Q: The target is a Radical SAM protein: MTNKDIYVIIQSSINGDGLYYPAISIYFSGCDKVHKCFNCHNPEMQQLNYGFKTNTHSLIKDIEQILASWLNIYPTVAICYVGGEALAKWNRVATLEISKYFKEAYKEQIKNIFYSWRYLEDLQEIKKYIKYMDLGVLGEFKQELFQENHIPASSNQYIYDFKNNKKIKDIIKEEY

The starting antibody Fv, numbered sequentially along each chain, is: VH: EVQLQQSGAELVKPGASVKLSCTASGFTDTFYFMHWVKQRPEQGLEWIGRIHPEYGITKYDPKFQGKATITADTSSNSAYLQLSSLTSEDTAVYYCSRLGDSGALDYWGQGTLVTVSA VL: DIQMTQSPSSLSASLGGKVTITCKASQDIKNDLAWYQHKPGKGPRLLIHYASKLQPGIPSRFSGSGSGRDYSFSISNLEPEDIATYYCLQDLPPDTFGGGTKLEIK

Here is the predicted structure of the unmutated complex.
């Protein structure tokens, strides 16, 4: 339920979480993967109560303050659902509510982008929780498949475009 | 059956206030924006504003700032439009509307006629 | 605030014919545009959303196209029930309707 506490970190950044877009990232606490990833990029976020205690209403208001200034500068801003696992059982209701709010309120001024250890086939049973997502970075990080300067970081992962129902090309970062 | 039911017609005096209601039934989704739209006689449609009933977050067209106040009550599945300091310019049909899965305003009430007369 | 310029303000056409209505936005609205049919005594009826996507239950003789600032709406094979006023609506708050197009069939 939306009234239960969620623990998040919010980062407003111009870095790579937003793929093609400047990003406001919500780092959710806790991951529900049975076998945790070796060398997880956000190991602190695997804790259930790490970060700031909040609720969806307050979080939406905080994000809207950032959007108010950023949408004067950027034609499109990403809202990113990252951290431990945004689709963990204790996070997924909040993820749905926040993504629904921003897609309905801002339409194509925003892109909802989530990162998950789940592959596309793993999403069938929880499909309603990603209804308002534009893009997903899917699959667990695997160190042995690491790809320098790629998004996603390992070759088993992929970017999926839910609007057009297709995988899209990796994003290649420039060295400098 | 999915419905937006609006309150009945109002005949009011200049300078008074009126509060219109819109009650939603048959929807399974608890998180939706409710919008209000005005149409004066022989005129086009004008967007007034919206509310997210769960969070109480509103947005208004600047032309209706200070004229219109949108509120909601989730326990009765209702949204309200209050119009203050009524003038003849406020004589109109007022529609409520709700977003659907399309992301556009799929559902519309039947309209409420407000007549402002001395 | 985004202005929508809808043309023409009125149309007269024959049964079985085709009409086209345009809306021009004052800035790029990224296909966040819908088309509505409005008849007296009823609430508006959504026909097309996201510039070109036909609503379920709406006949395929209605269509929409466009991008950026320039959008078009067409009705082919006109029927008597198509007598109505048609509006575009841009969905970026504050939302803005076009001025409307009154369609008559002669």
């Amino acid at each position: 339920m939306t009234n239960k506490d969620i623990y998040v970190i919010i980062q407003s950044s111009i870095n790579g979480d937003g793929l093609y877009y400047p990003a406001i990232s919500i780092y959710f606490s806790g991951c529900d993967k049975v076998h945790k990833c070796f060398n997880c990029h956000n190991p602190e976020m695997q804790q259930l109560n790490y970060g700031f205690k909040t609720n969806t209403h307050s979080l939406i208001k905080d994000i809207e303050q950032i959007l108010a200034s950023w949408l004067n500068i950027y034609p499109t801003v990403a809202i990113c659902y990252v951290g431990g696992e945004a689709l963990a059982k204790w996070n997924r209701v909040a993820t749905l509510e926040i993504s629904k709010y921003f897609k309905e309120a801002y339409k194509e001024q925003i892109k909802n982008i989530f990162y998950s250890w789940r592959y596309l086939e793993d999403l069938q049973e929880i499909k309603k929780y990603i209804k308002y997502m534009d893009l997903g970075v899917l699959g667990e990080f695997k160190q042995e498949l690491f790809q320098e300067n790629h998004i996603p970081a390992s070759s088993n992962q992929y970017i999926y475009d839910f609007k057009n129902n297709k995988k899209i090309k990796d994003i290649i970062k420039e060295e400098y | 059956e999915v419905q937006l039911q609006q309150s009945g017609a109002e005949l009011v005096k200049p300078g008074a206030s009126v509060k219109l209601s819109c009650t939603a039934s048959g929807f399974t989704d608890t998180f939706y924006f409710m919008h209000w739209v005005k149409q004066r006689p022989e005129q086009g449609l004008e967007w007034i504003g919206r509310i997210h009933p769960e969070y109480g977050i509103t947005k208004y067209d600047p032309k209706f700032q200070g004229k219109a106040t949108i509120t909601a009550d989730t326990s009765s599945n209702s949204a309200y439009l209050q119009l203050s300091s009524l003038t003849s310019e406020d004589t109109a049909v007022y529609y409520c509307s709700r977003l659907g899965d399309s992301g556009a305003l799929d559902y519309w009430g039947q309209g409420t006629l407000v007549t402002v007369s001395a | 605030d985004i202005q929508m310029t809808q043309s023409p303000s009125s149309l007269s056409a024959s049964l079985g014919g085709k009409v086209t209505i345009t809306c021009k936005a004052s800035q790029d609205i990224k296909n966040d545009l819908a088309w509505y049919q409005h008849k007296p005594g009823k609430g508006p009826r959504l026909l097309i959303h996201y510039a070109s996507k036909l609503q379920p239950g709406i006949p395929s003789r209605f269509s929409g196209s466009g991008s950026g600032r320039d959008y078009s709406f067409s009705i082919s094979n006109l029927e008597p029930e198509d007598i109505a006023t048609y509006y575009c609506l841009q969905d970026l708050p504050p939302d803005t309707f076009g001025g409307g197009t009154k369609l008559e069939i002669k």

A: All structures and binding effects here come from computation rather than measurement.

Q: What do heavy-chain F31D and light-chain D32E do in the first round?

A: The pair is expected to help and becomes the reference. In CDR-H1, F31 lies against target E97 and hydrogen-bonds through its backbone to target K100. D31 keeps that bond, trades E97 for M1 and adds a salt bridge to K100. In CDR-L1, E32 keeps the aspartate's contacts with target K107 and E108. The new charge pair is a plausible cause, but neither substitution is isolated.

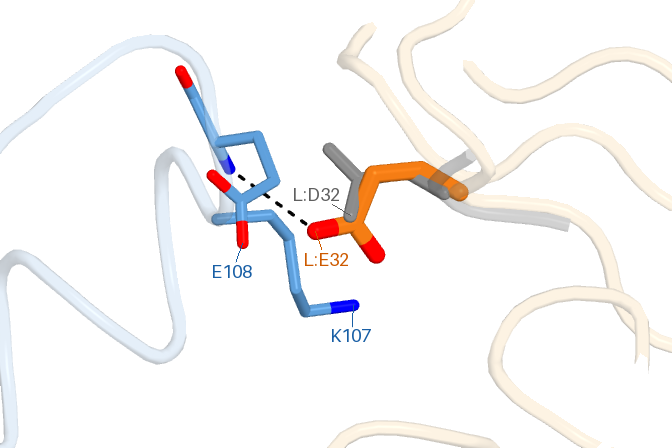
Light-chain D32E beside target K107 and E108, with the old side chain gray, the new one orange and target residues blue. Each close-up shows one of several predicted models, with close polar atoms joined by dashes; the text follows the consensus of the predictions, so the two can differ.

Q: What about heavy-chain Y55V, in CDR-H2?

A: It is predicted to bind better and is carried forward. Tyrosine touches target H57, I60 and Y101; valine gives up H57 but adds M1 and K61. Nearby, heavy-chain I57 moves from target Y101 to E64. A compact, branched nonpolar side chain seems to fit this helical surface better than a long ring.

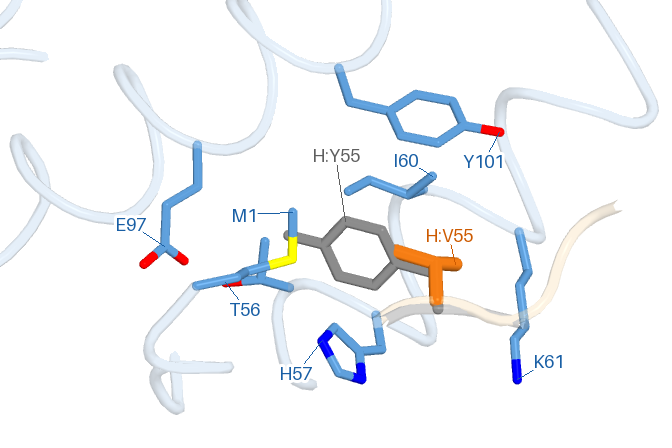
Heavy-chain Y55V among target M1, H57, I60, K61 and Y101.

Q: And heavy-chain D31F with light-chain K30D?

A: These are expected to hurt, so the reference stands. F31 regains target E97 but forfeits the K100 salt bridge. In CDR-L1, K30 hydrogen-bonds to target T76 and the P75 backbone; D30 loses both bonds and puts negative charge near target E108. Either substitution could be responsible.

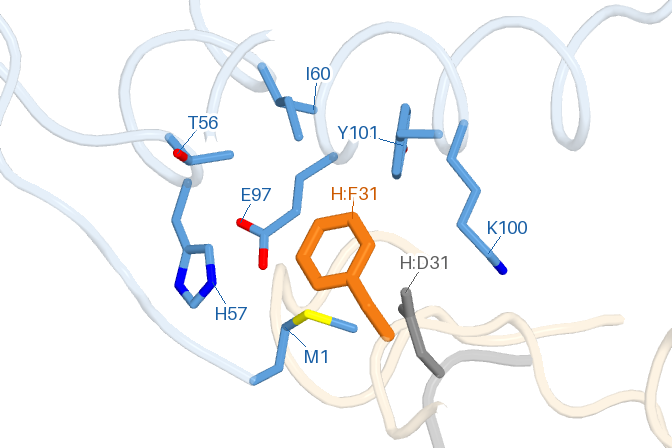
Heavy-chain D31F near target M1, E97 and K100.

Q: How does heavy-chain F33Q fare?

A: It is expected to be a much weaker binder and is dropped. The CDR-H1 phenylalanine rests on target Y101, E104 and A105, whereas glutamine offers only a hydrogen bond to the E104 backbone. One polar bond apparently cannot replace a ring covering the helix face.

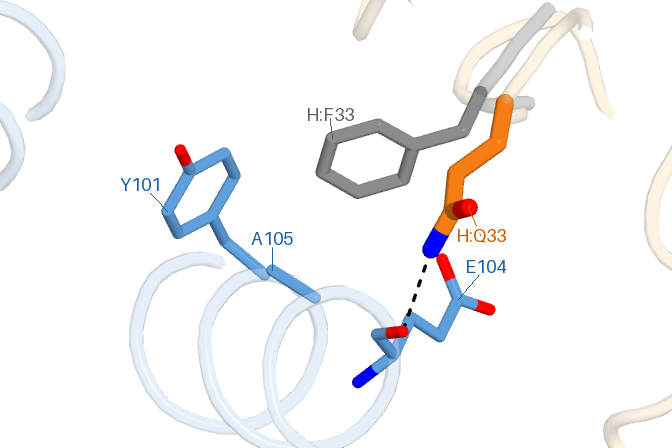
Heavy-chain F33Q opposite target Y101, E104 and A105.

Q: What happens with light-chain D91A and D95E, both in CDR-L3?

A: They are predicted to stabilize the complex, and both join the reference. D91 forms a salt bridge with target K107, which alanine only grazes, and position 95 has no lasting target contact either way. The contacts do not explain the gain, though that bridge appears dispensable.

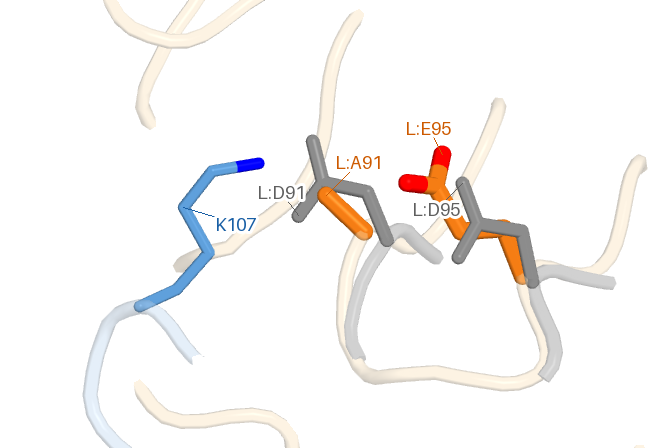
Light-chain D91A and D95E, with target K107.

Q: What does light-chain Y50M do in CDR-L2?

A: Predicted binding is essentially unchanged, and tyrosine stays. Its ring touches target E108 and it forms a hydrogen bond there, while methionine makes no consistent contact. Those interactions probably contribute little overall.

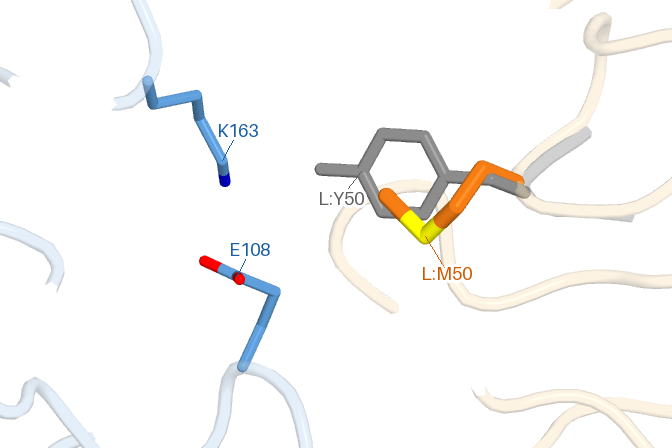
Light-chain Y50M near target E108 and K163.

Q: And light-chain P93Q, in CDR-L3?

A: It is expected to make little difference and is not kept. Proline leans on target Y106; glutamine instead makes a backbone hydrogen bond with target Q109. One modest contact may simply offset the other.

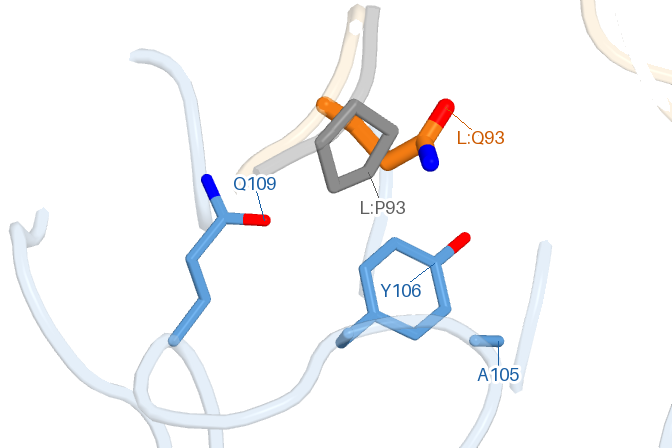
Light-chain P93Q near target A105, Y106 and Q109.

Q: The next round pairs heavy-chain F33G with light-chain E32F. What follows?

A: The variant is predicted to bind far worse and is discarded. It has no reliably modelled position on the target, so new contacts cannot be read. Glycine removes the ring that covers target Y101, E104 and A105, and phenylalanine replaces an acid that hydrogen-bonds to the target E108 backbone. This round cannot divide the blame.

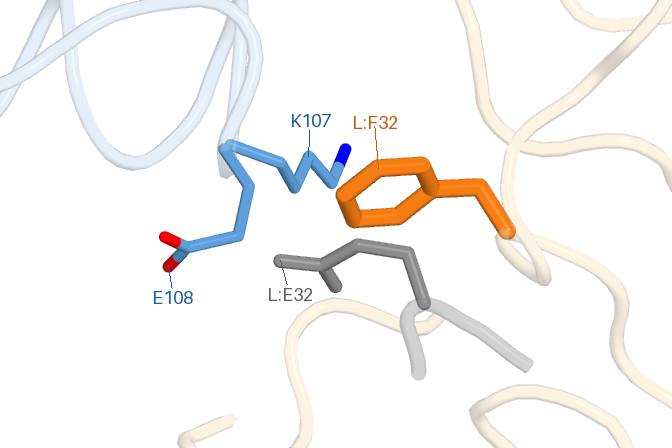
Light-chain E32F beside target K107 and E108.

Q: What about heavy-chain L99W with light-chain E95L?

A: The combination is expected to hurt badly, leaving the reference in place. In CDR-H3, tryptophan touches target E104 and K107 as leucine does, and light-chain position 95 stays off the target. However, heavy-chain G103 loses its backbone bond to target K107, and light-chain K30 loses its bonds to target P75 and T76. Heavy-chain D101 also nears the like-charged target E104, although light-chain E32 gains a salt bridge to K107. The bulky ring may displace its neighbours, but E95L could contribute too.

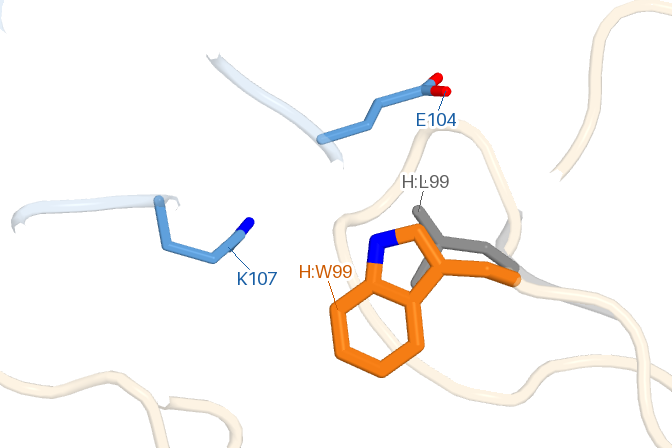
Heavy-chain L99W against target E104 and K107.

Q: How do heavy-chain D31Y and H52W fare?

A: They are predicted to destabilize the complex greatly, and neither is retained. Y31 touches target K100 and E104 but loses the salt bridge and backbone bond to K100. In CDR-H2, H52 contacts target M1 and Y101, while W52 reaches H57, I60 and Y101. Heavy-chain V55 loses target M1 and I60, and heavy-chain E54 loses its bond to the M1 backbone. New bonds from heavy-chain T30 and Y32 apparently fail to compensate. Lost charge pairing and crowding are both plausible causes.

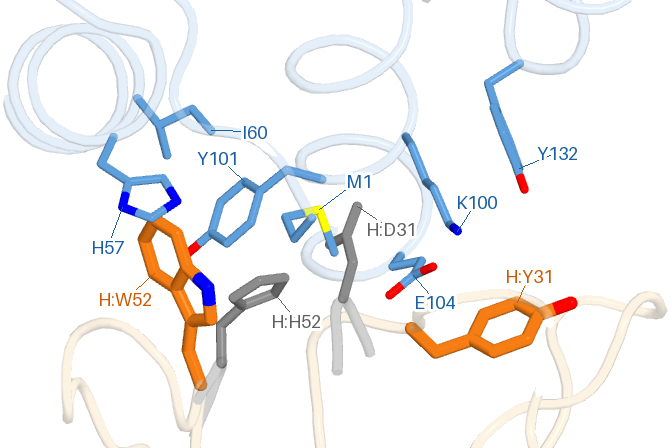
Heavy-chain D31Y and H52W among target M1, H57, I60, K100, Y101 and E104.

Q: And light-chain E32R?

A: A much weaker binder is expected, so glutamate stays. E32 sits against target K107 and E108, bonding to the E108 backbone despite their like charges. Arginine might seem a natural partner for E108, yet no dependable bound arrangement emerges. Its length, or repulsion from K107, may be the problem.

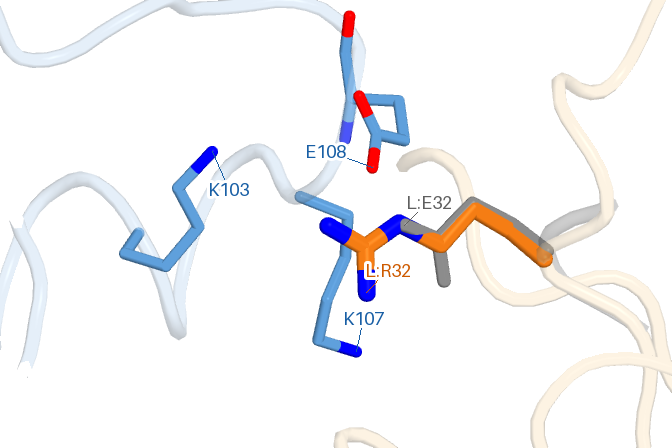
Light-chain E32R laid onto the reference pose, near target K103, K107 and E108.

Q: What does heavy-chain F33G do alone?

A: It is expected to hurt severely and is set aside. Where the ring covers target Y101, E104 and A105, glycine only brushes E104, and the antibody shifts. Heavy-chain H52, V55 and I57 find new contacts, but heavy-chain D31 stops resting on target M1 and K100, and heavy-chain R50 loses its bond to target A105. The ring appears to anchor its neighbours, and its removal could alone account for the earlier result with light-chain E32F.

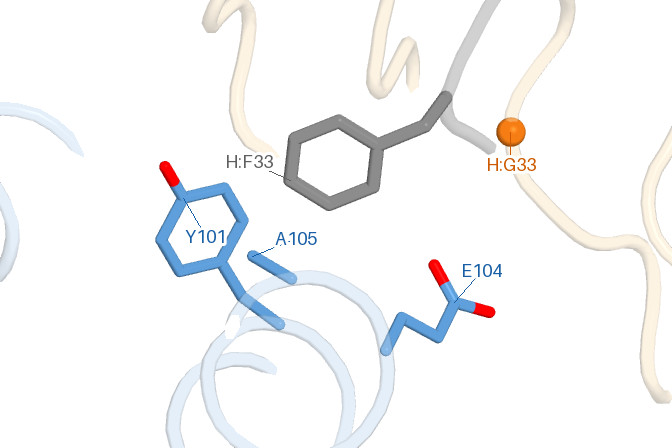
Heavy-chain F33G opposite target Y101, E104 and A105.

Q: What about heavy-chain D31K with F33H?

A: This variant is predicted to bind much worse and is not adopted. Its placement is too uncertain to assign contacts. Lysine would put positive charge where aspartate pairs with target K100, and histidine would offer a smaller, more polar ring to target Y101 and A105. Their separate effects are unknown.

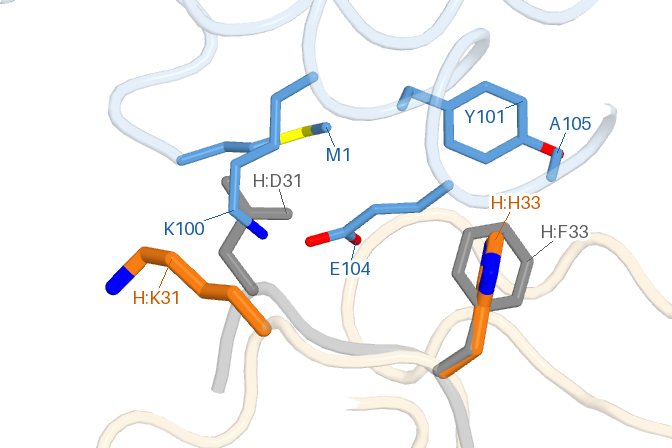
Heavy-chain D31K and F33H laid onto the reference pose, near target M1, K100, Y101, E104 and A105.

Q: And heavy-chain L99T?

A: Binding is expected to stay about level, and the reference keeps leucine. Threonine gives up the contacts with target E104 and K107, while light-chain A91 now touches K107. Given the tryptophan round, this position may tolerate shrinking more readily than growing.

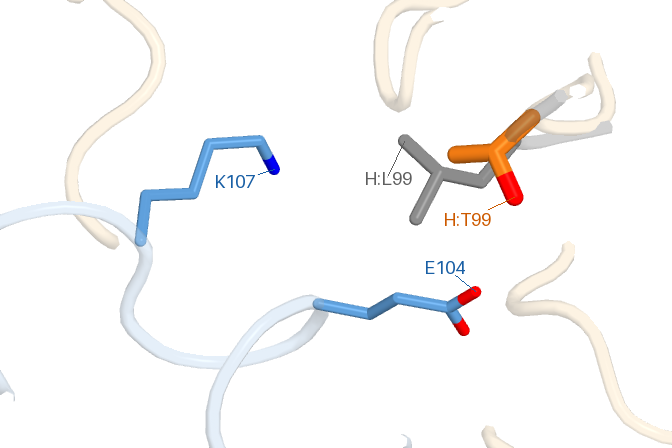
Heavy-chain L99T near target E104 and K107.

Q: How does heavy-chain R50Y fare in CDR-H2?

A: It is predicted to destabilize the complex sharply, so arginine remains. R50 lies against target A105 and hydrogen-bonds to its backbone; with tyrosine, no convincing bound structure appears. A rigid, neutral ring probably cannot reproduce arginine's flexible reach to that backbone.

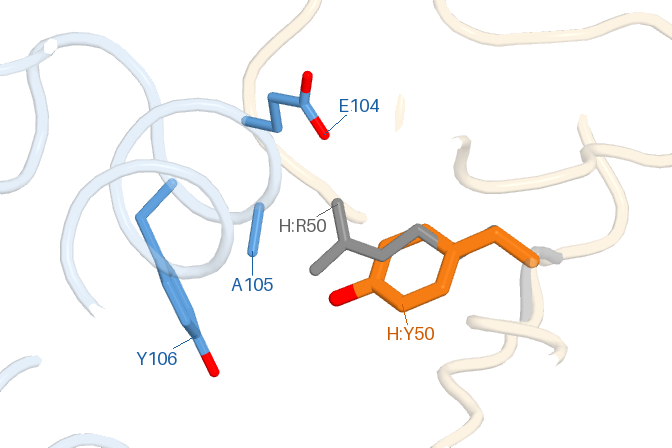
Heavy-chain R50Y laid onto the reference pose, near target E104, A105 and Y106.

Q: What about heavy-chain P53L, in the same loop?

A: It is expected to help and becomes the reference. Neither proline nor leucine touches the target consistently, so contacts offer no explanation. Replacing proline might let the loop settle differently.

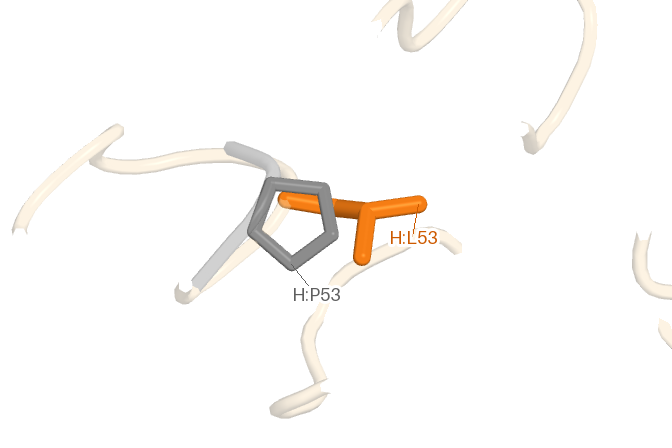
Heavy-chain P53L, with no target residue close enough to draw.

Q: Which design is best overall?

A: The one with heavy-chain F31D, P53L and Y55V and light-chain D32E, D91A and D95E, which is predicted to bind far better than the start, with a confidently modelled interface.

Its sequence is: VH: EVQLQQSGAELVKPGASVKLSCTASGFTDTDYFMHWVKQRPEQGLEWIGRIHLEVGITKYDPKFQGKATITADTSSNSAYLQLSSLTSEDTAVYYCSRLGDSGALDYWGQGTLVTVSA VL: DIQMTQSPSSLSASLGGKVTITCKASQDIKNELAWYQHKPGKGPRLLIHYASKLQPGIPSRFSGSGSGRDYSFSISNLEPEDIATYYCLQALPPETFGGGTKLEIK

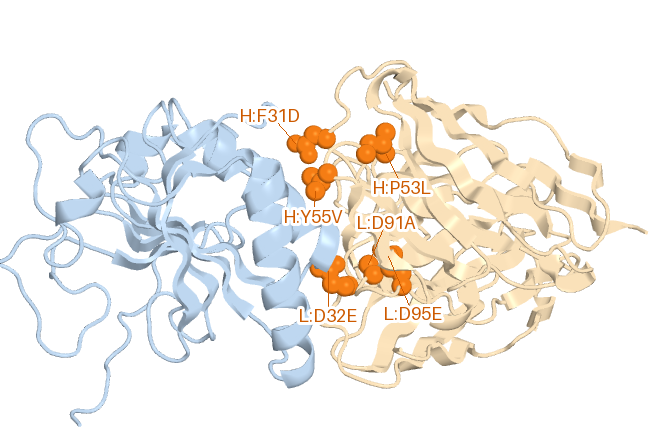
The whole final complex, with the target pale blue, the binder pale orange and side chains that differ from the start as orange spheres.

Q: What does this target want from a binder?

A: The predictions favor phenylalanine at heavy-chain 33 over target Y101, E104 and A105, arginine at heavy-chain 50 reaching the A105 backbone, and a compact nonpolar residue at heavy-chain 55 near target I60. Leucine is preferred to proline at heavy-chain 53, and glutamate to arginine at light-chain 32, beside target K107 and E108. Paired substitutions point, less firmly, to an acid at heavy-chain 31 for target K100 and lysine at light-chain 30 for target P75 and T76. Light-chain 50 and 93 appear more forgiving.

The predictions argue against small or polar residues at heavy-chain 33, tyrosine at heavy-chain 50, arginine at light-chain 32 and, more tentatively, tryptophan at heavy-chain 52 or 99.